# Changing a minibinder against a bacterial HPt domain

The target is an HPt domain-containing protein from Micrococcaceae.

Target sequence: MVRMSACLPVLDPACLRELGEELGDPAGAAAFLDGYRELLPVRMDSISCAVAAQDFEAAMDRVLSLKVTSTMVGARQLAGLSTELEHLVRAESWAAAGAAMHGLARAVAALTPVLT

Starting binder: MKIVGSRERPGGSLVILLYDEDSGEYYVADVAPSSSSSGRPLFADARRVSEEEFERLLEEFERAS

Predicted starting complex, target first:
Amino acid sequence: MVRMSACLPVLDPACLRELGEELGDPAGAAAFLDGYRELLPVRMDSISCAVAAQDFEAAMDRVLSLKVTSTMVGARQLAGLSTELEHLVRAESWAAAGAAMHGLARAVAALTPVLT
Amino acid sequence: MKIVGSRERPGGSLVILLYDEDSGEYYVADVAPSSSSSGRPLFADARRVSEEEFERLLEEFERAS
């Protein structure tokens, strides 16, 4: 059985440092993290709707955006869970994808206190 | 996953090129302010791209610099 993504760190601060270096501005990294935190509930709802509608293109786009942005801010658990969901959507395993949304919701709940 | 390069577009949005060492996949992220620019929340969308498209974009970034 593949190891659950919950074993990854919730937030890896080295990733934010690297993002700040690439953007040339630590305030830019903080702004990116703030946007990420603010938009998480909207992204989760958007993904859930696309999966429920079995909308392949929307689900793929939205899951990839969550995966990449989670990776950029260092939200390693969410990045891992997003990768698993991406695989399920690519395989059009819609029931499993819907079930995987519960794990994503738990990871968001775990991440939220760390971000505030 | 590593940031390989970035470039600011006219209009203030930012394009970031990323490579995932573990999967060997290439990504492009478009970053723009959700309500306004500098010091405020930023919104990003991302898409997977081919190696060929990634290299073409990277060349464009280098020429534009």
């Amino acid at each position: 059985m593949v190891r659950m993504s919950a074993c990854l760190p919730v937030l890896d601060p080295a990733c934010l440092r690297e993002l700040g270096e690439e953007l040339g501005d630590p305030a830019g990294a903080a702004a990116f993290l703030d946007g990420y935190r603010e938009l998480l509930p909207v992204r989760m709802d958007s993904i859930s709707c696309a999966v429920a509608a079995q909308d392949f293109e929307a689900a793929m786009d939205r899951v990839l955006s969550l995966k990449v942005t989670s990776t950029m801010v260092g939200a390693r658990q969410l990045a891992g869970l997003s990768t698993e969901l991406e695989h399920l959507v690519r395989a059009e395993s819609w029931a499993a994808a819907g079930a995987a949304m519960h794990g994503l919701a738990r990871a968001v709940a775990a991440l939220t206190p760390v971000l505030t | 996953m590593k940031i390989v390069g970035s470039r600011e577009r006219p209009g203030g949005s930012l394009v970031i090129l990323l490579y995932d060492e573990d999967s060997g996949e290439y990504y492009v992220a478009d970053v723009a302010p959700s309500s306004s620019s500098s010091g405020r929340p930023l919104f990003a969308d991302a898409r997977r791209v081919s190696e060929e498209e990634f290299e073409r974009l990277l060349e464009e970034f280098e020429r534009a610099s």

All structures and binding changes here are computed predictions, not measurements.

## Step 1: E25W, P41H, A46S

In the starting binder, E25 lies near the target's like-charged E86, and loop residue P41 touches target E38. On strand 4, A46 meets target V68 and hydrogen-bonds through its backbone to target S65.

The predicted effect is negative, so the starting binder remains the working design. W25 reaches target R90 and H41 hydrogen-bonds to target E38, but the backbone bond to S65 disappears, as does a hydrogen bond from binder Y27 to target K67. Those losses may outweigh the additions.

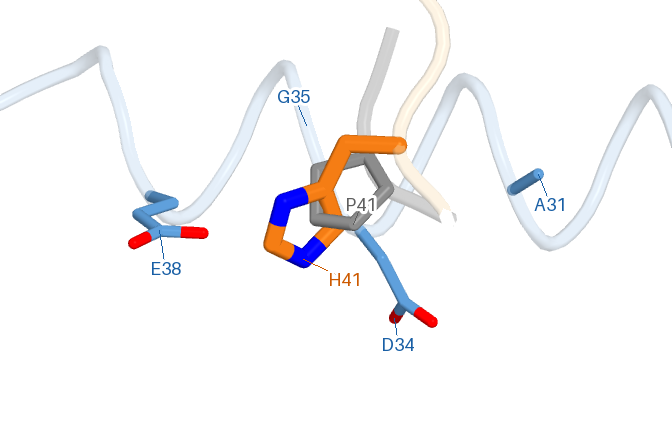
P41H, old side chain gray and new orange, with target A31, D34, G35 and E38 in blue. The close-ups each come from a single predicted structure, whose polar contacts are dashed; the text follows the consensus of the predictions, so the two can differ.

## Step 2: M1V, L18Y, D20Q

Binder M1 rests against target V68 and T71. On strand 2, L18 contacts target V68 and M72, while D20 grazes target K67.

The variant is predicted to bind far worse and is dropped. It cannot be placed reliably on the target, so there are no contacts to explain the loss.

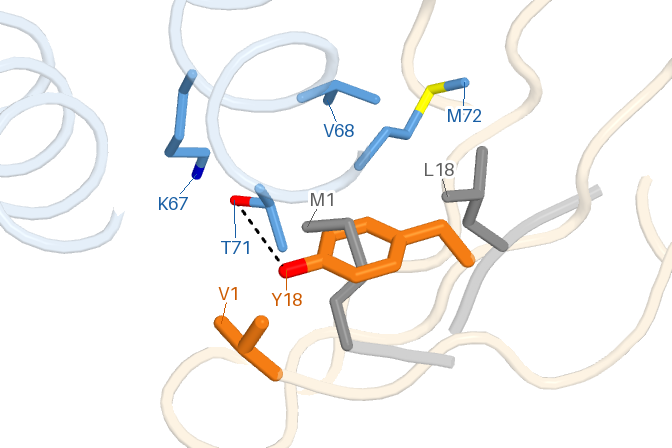
L18Y and M1V with target K67, V68, T71 and M72.

## Step 3: D45I

D45, on binder strand 4, only brushes target R43 and S65.

This single change is expected to enhance affinity greatly, and it enters the working design. I45 makes equally faint contact, although binder F43 now touches target E38. The contacts explain little; perhaps isoleucine, which favors strands much more than aspartate does, steadies this stretch of backbone.

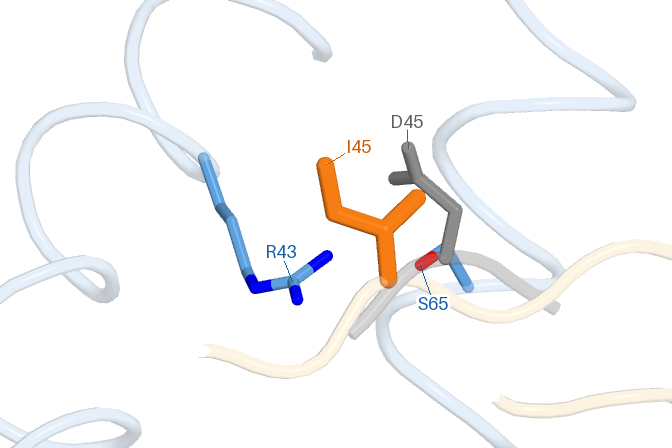
D45I beside target R43 and S65.

## Step 4: L42P, F43Y, I45D

The binder's loop residue L42 touches target A31 and shares a backbone hydrogen bond with it. F43 lies against target G35, E38 and L39, and I45 skims target R43 and S65.

A large predicted loss rules out this set. P42, lacking an amide hydrogen, meets target G35 without the backbone bond, and Y43 keeps only marginal contact with target L39. D45 hydrogen-bonds to target S65, yet step 3 suggests that restoring aspartate contributes to the loss.

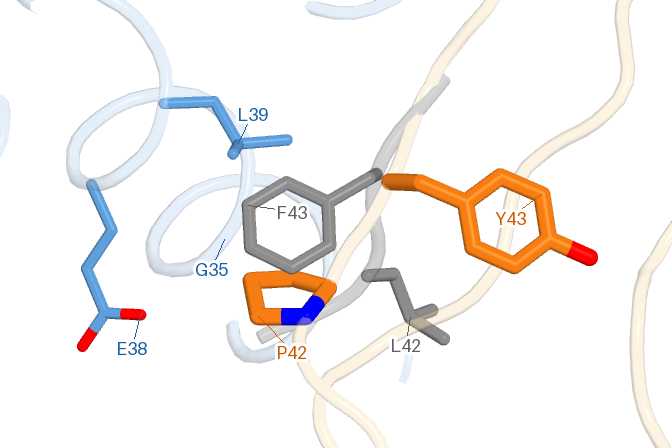
L42P and F43Y near target G35, E38 and L39, with the old binder overlaid on the new pose.

## Step 5: I16R

I16, on binder strand 2, sits against target M72.

With arginine, the binder is predicted to bind much more weakly, so I16 stays. R16 still touches M72 and forms a salt bridge with target E22, but the binder shifts, separating its L18 from M72 and breaking its Y27 bond to target K67. A charged group probably suits this hydrophobic patch poorly, even with a partner nearby.

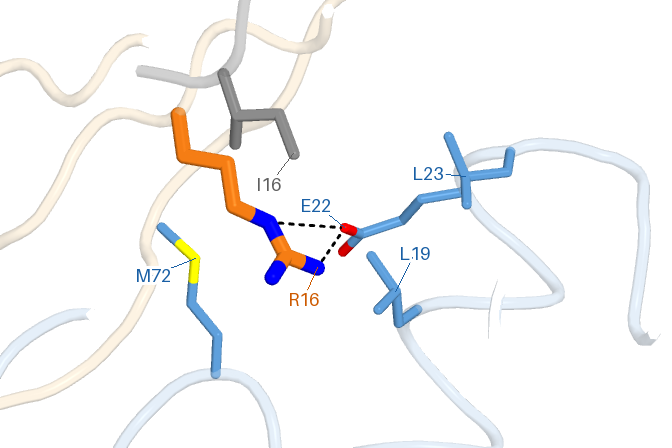
I16R among target L19, E22, L23 and M72.

## Step 6: I3V, V31F, A44L

I3, on binder strand 1, touches target E22. V31 on strand 3 and A44 on strand 4 both contact target F32, and A44's backbone hydrogen-bonds to target R43.

The trio is predicted to bind better and is carried forward. All three keep those contacts, while F31 adds target A31 and L44 adds target Y36 and T69. Binder I16 now reaches F32 as well. Fuller hydrophobic burial around F32 is a plausible cause, though no change is tested alone.

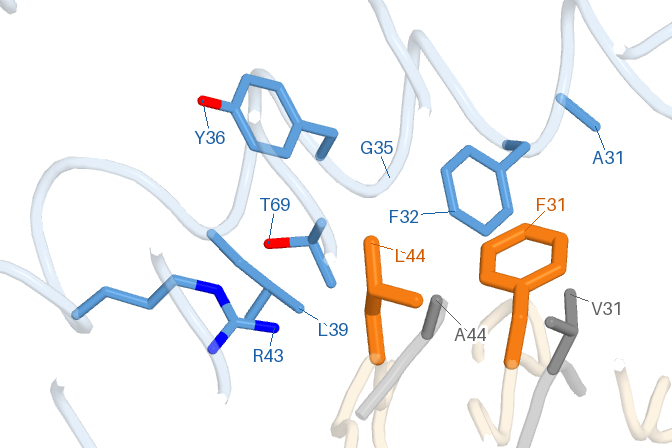
A44L and V31F with target A31, F32, Y36, R43 and T69.

## Step 7: S6H, R7Y, A29V

On binder strand 1, S6 lightly touches target E22 and L23, and R7 has no lasting partner. A29, on strand 3, contacts target M72.

The predicted effect is positive, and the working design takes all three. H6 leans on target L23 and hydrogen-bonds to the backbone of target E22, while Y7 remains unengaged. V29 spans target F32 and M72, possibly filling space that alanine leaves open.

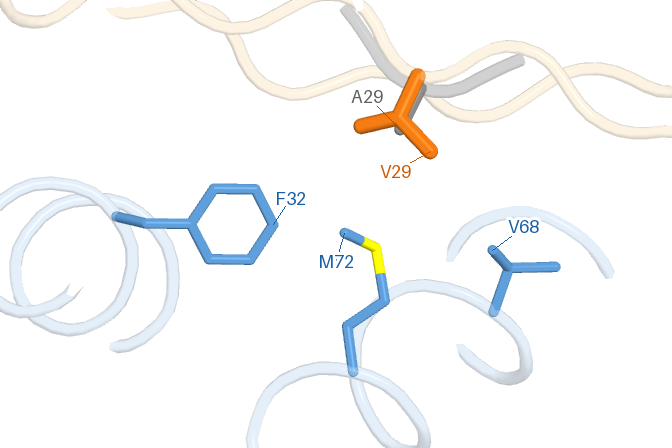
A29V facing target F32, V68 and M72.

## Step 8: M1R, F43R, L44V

Binder M1 contacts target V68 and T71, and F43 by now only grazes target L39. L44 sits against target F32, Y36 and T69.

Predicted binding is essentially unchanged, and the set is not adopted. Binder R1 forms a salt bridge with target E22, and the arginine at position 43 stays peripheral. V44 retains leucine's partners and adds target G35 and L39, suggesting that a smaller hydrophobic residue can serve here.

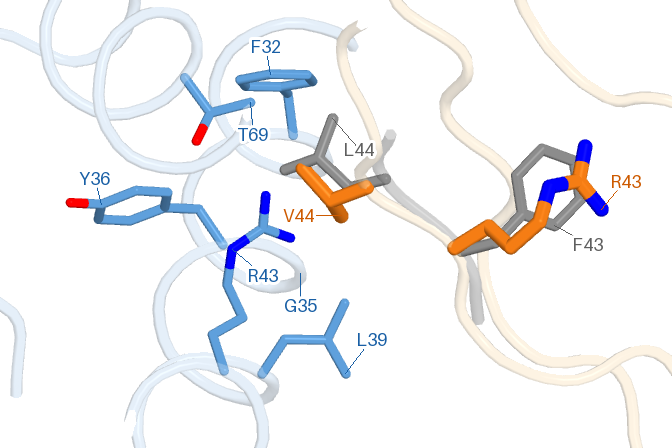
L44V and F43R with target F32, G35, Y36, L39, R43 and T69.

## Step 9: H6S

Binder H6 touches target L23 and bonds to the backbone of target E22.

Restoring serine has a neutral predicted effect, and H6 is kept. S6 loses the bond and scarcely reaches L23. The gain in step 7 therefore probably comes from the other changes, with A29V the likelier source because it contacts the target.

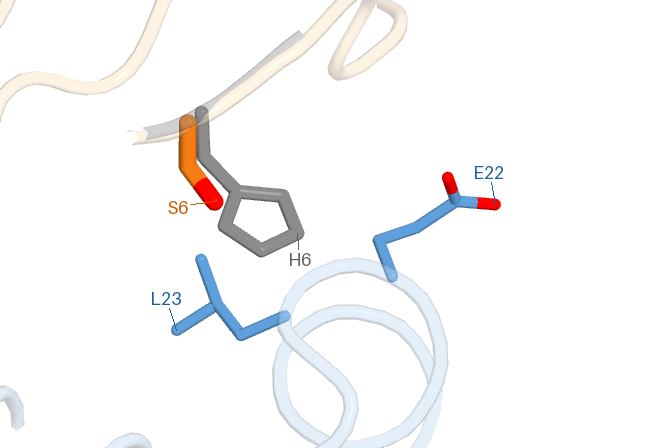
H6S next to target E22 and L23.

## Step 10: R48Q

R48, on binder strand 4, contacts target L64 near the like-charged target R90.

Expected affinity holds level, so R48 remains. Glutamine removes the charge pairing but also most of the L64 contact. These effects may cancel, or both may be minor.

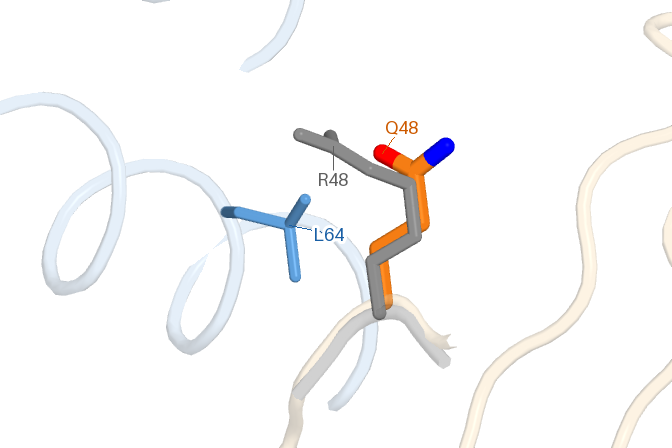
R48Q beside target L64.

## Step 11: I16M, V29M, F31R

Binder I16 and V29 both contact target F32 and M72, with I16 also reaching target L23. F31 covers target A31 and F32.

These changes are expected to reduce affinity sharply and are discarded. Both methionines preserve the old contacts, but R31 finds no stable partner, and binder L42 leaves target G35 and E38. Losing the aromatic ring is a likely cause, although the flexible methionines could contribute.

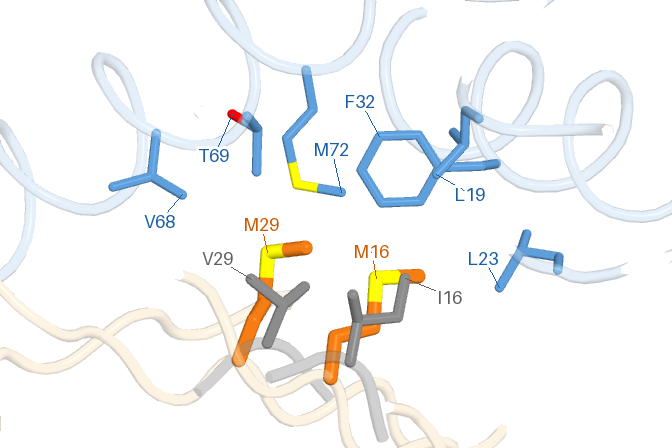
I16M and V29M with target L23, F32 and M72.

## Step 12: L42K, A46T, R47V

Binder L42 lies along target G35, E38 and L39. A46 fits against target S65 and V68, bonding to S65 through its backbone, and R47 brushes target L64.

The combination is predicted to bind far more weakly and is set aside. K42 and V47 hold no consistent contact, while T46 keeps its neighbors but loses the backbone bond. Either that bond or leucine's packing could account for much of the loss.

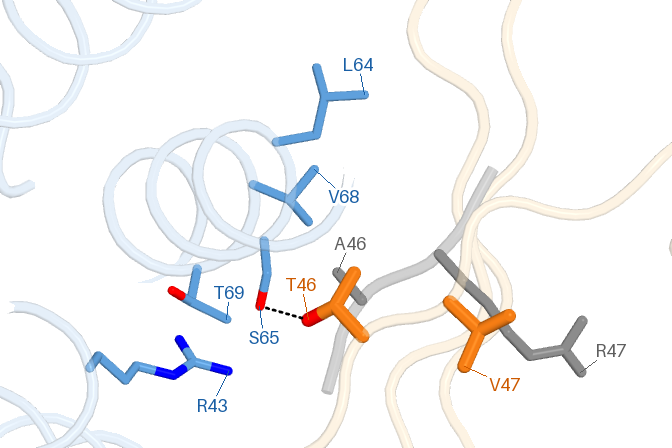
A46T and R47V near target L64, S65 and V68.

## Step 13: R9K, L18V, R47K

R9, on binder strand 1, has no regular target contact. L18 touches target M72, and R47 skims target L64.

Neither gain nor loss is predicted, and the working design stands. V18 still reaches M72, and neither lysine engages the target. Binder Y27 loses its contact with target L64 and its bond to target K67, which suggests that both are dispensable here.

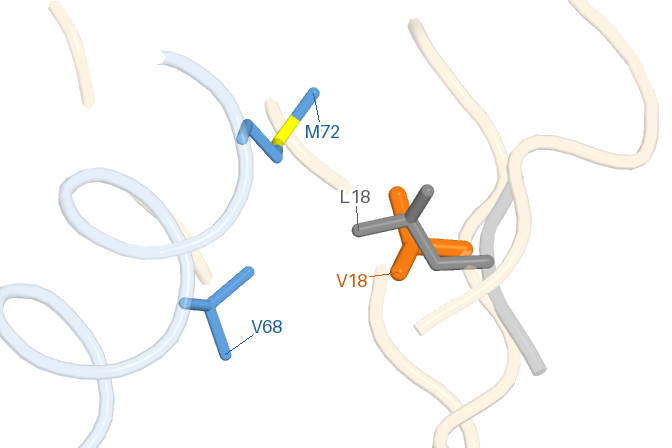
L18V with target V68 and M72.

## Step 14: R47K

Binder R47, on strand 4, makes only glancing contact with target L64.

The variant is predicted to bind about equally well and is not retained. Lysine has the same charge and the same faint contact, which likely explains the tolerance.

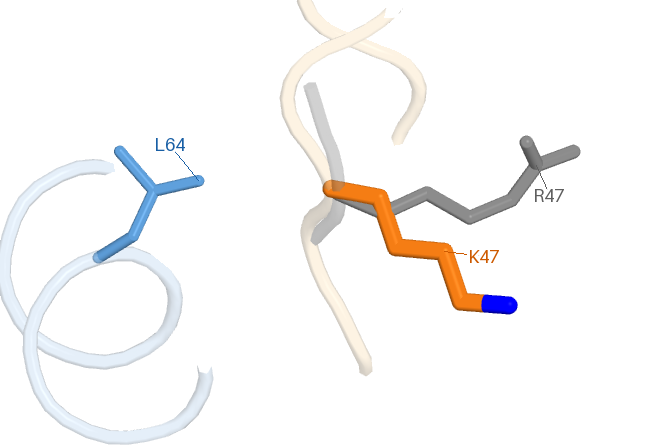
R47K alongside target L64.

## Step 15: G11D, L18V, R47K

The binder's loop residue G11 has no persistent partner, L18 meets target M72, and R47 just reaches target L64.

Predicted affinity hardly moves, and nothing is carried forward. D11 and K47 make no stable contact, and V18 keeps M72. Binder Y27 again loses its bond to target K67, probably through L18V, since R47K alone preserves it.

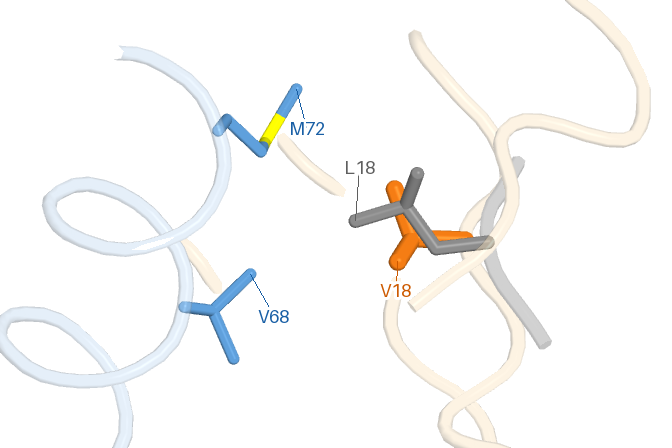
L18V shown against target V68 and M72.

## Step 16: V3A, I45S, A46D

Binder V3 contacts target E22, and I45 grazes target R43 and S65. A46 nestles against target S65 and V68, with its backbone bond to S65.

The predicted effect is strongly negative, so the changes are rejected. D46 forms a salt bridge with target R43 and a hydrogen bond to S65, but the backbone bond is gone, and A3 and S45 touch little or nothing. The binder shifts, pulling its L14 off target L23 and its I16 off target F32 and M72. New salt bridges apparently cannot replace that hydrophobic contact.

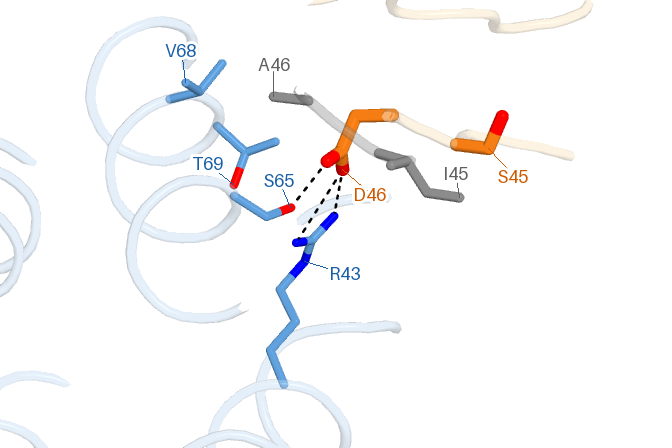
A46D and I45S with target R43, S65, V68 and T69.

## The resulting design

The best design comes from step 7 and carries I3V, S6H, R7Y, A29V, V31F, A44L and D45I. It has a confidently modelled interface and is predicted to bind far more tightly than the starting binder.

Final sequence: MKVVGHYERPGGSLVILLYDEDSGEYYVVDFAPSSSSSGRPLFLIARRVSEEEFERLLEEFERAS

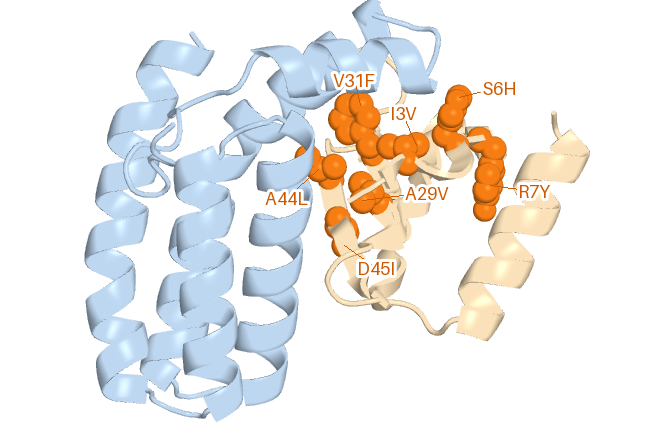
The final complex, target pale blue and binder pale orange, with side chains that differ from the start as orange spheres.

## What this target wants

The predictions favor a binder sheet that covers target L23, F32 and M72 with hydrophobic side chains: isoleucine at binder position 16, valine at 29, phenylalanine at 31, and leucine or perhaps valine at 44. Isoleucine at 45 gives the clearest individual gain despite little direct contact. Leucine at 42 and a small alanine at 46, with its backbone bond to target S65, also appear preferred, though that evidence comes from combined changes.

Binder positions 6, 47 and 48 tolerate the single changes tried, and position 18 appears to accept valine. The predictions disfavor arginine at 16 and aspartate at 45, and less certainly charged residues at 31, 42 and 46. They also argue against adding a salt bridge at the expense of hydrophobic packing.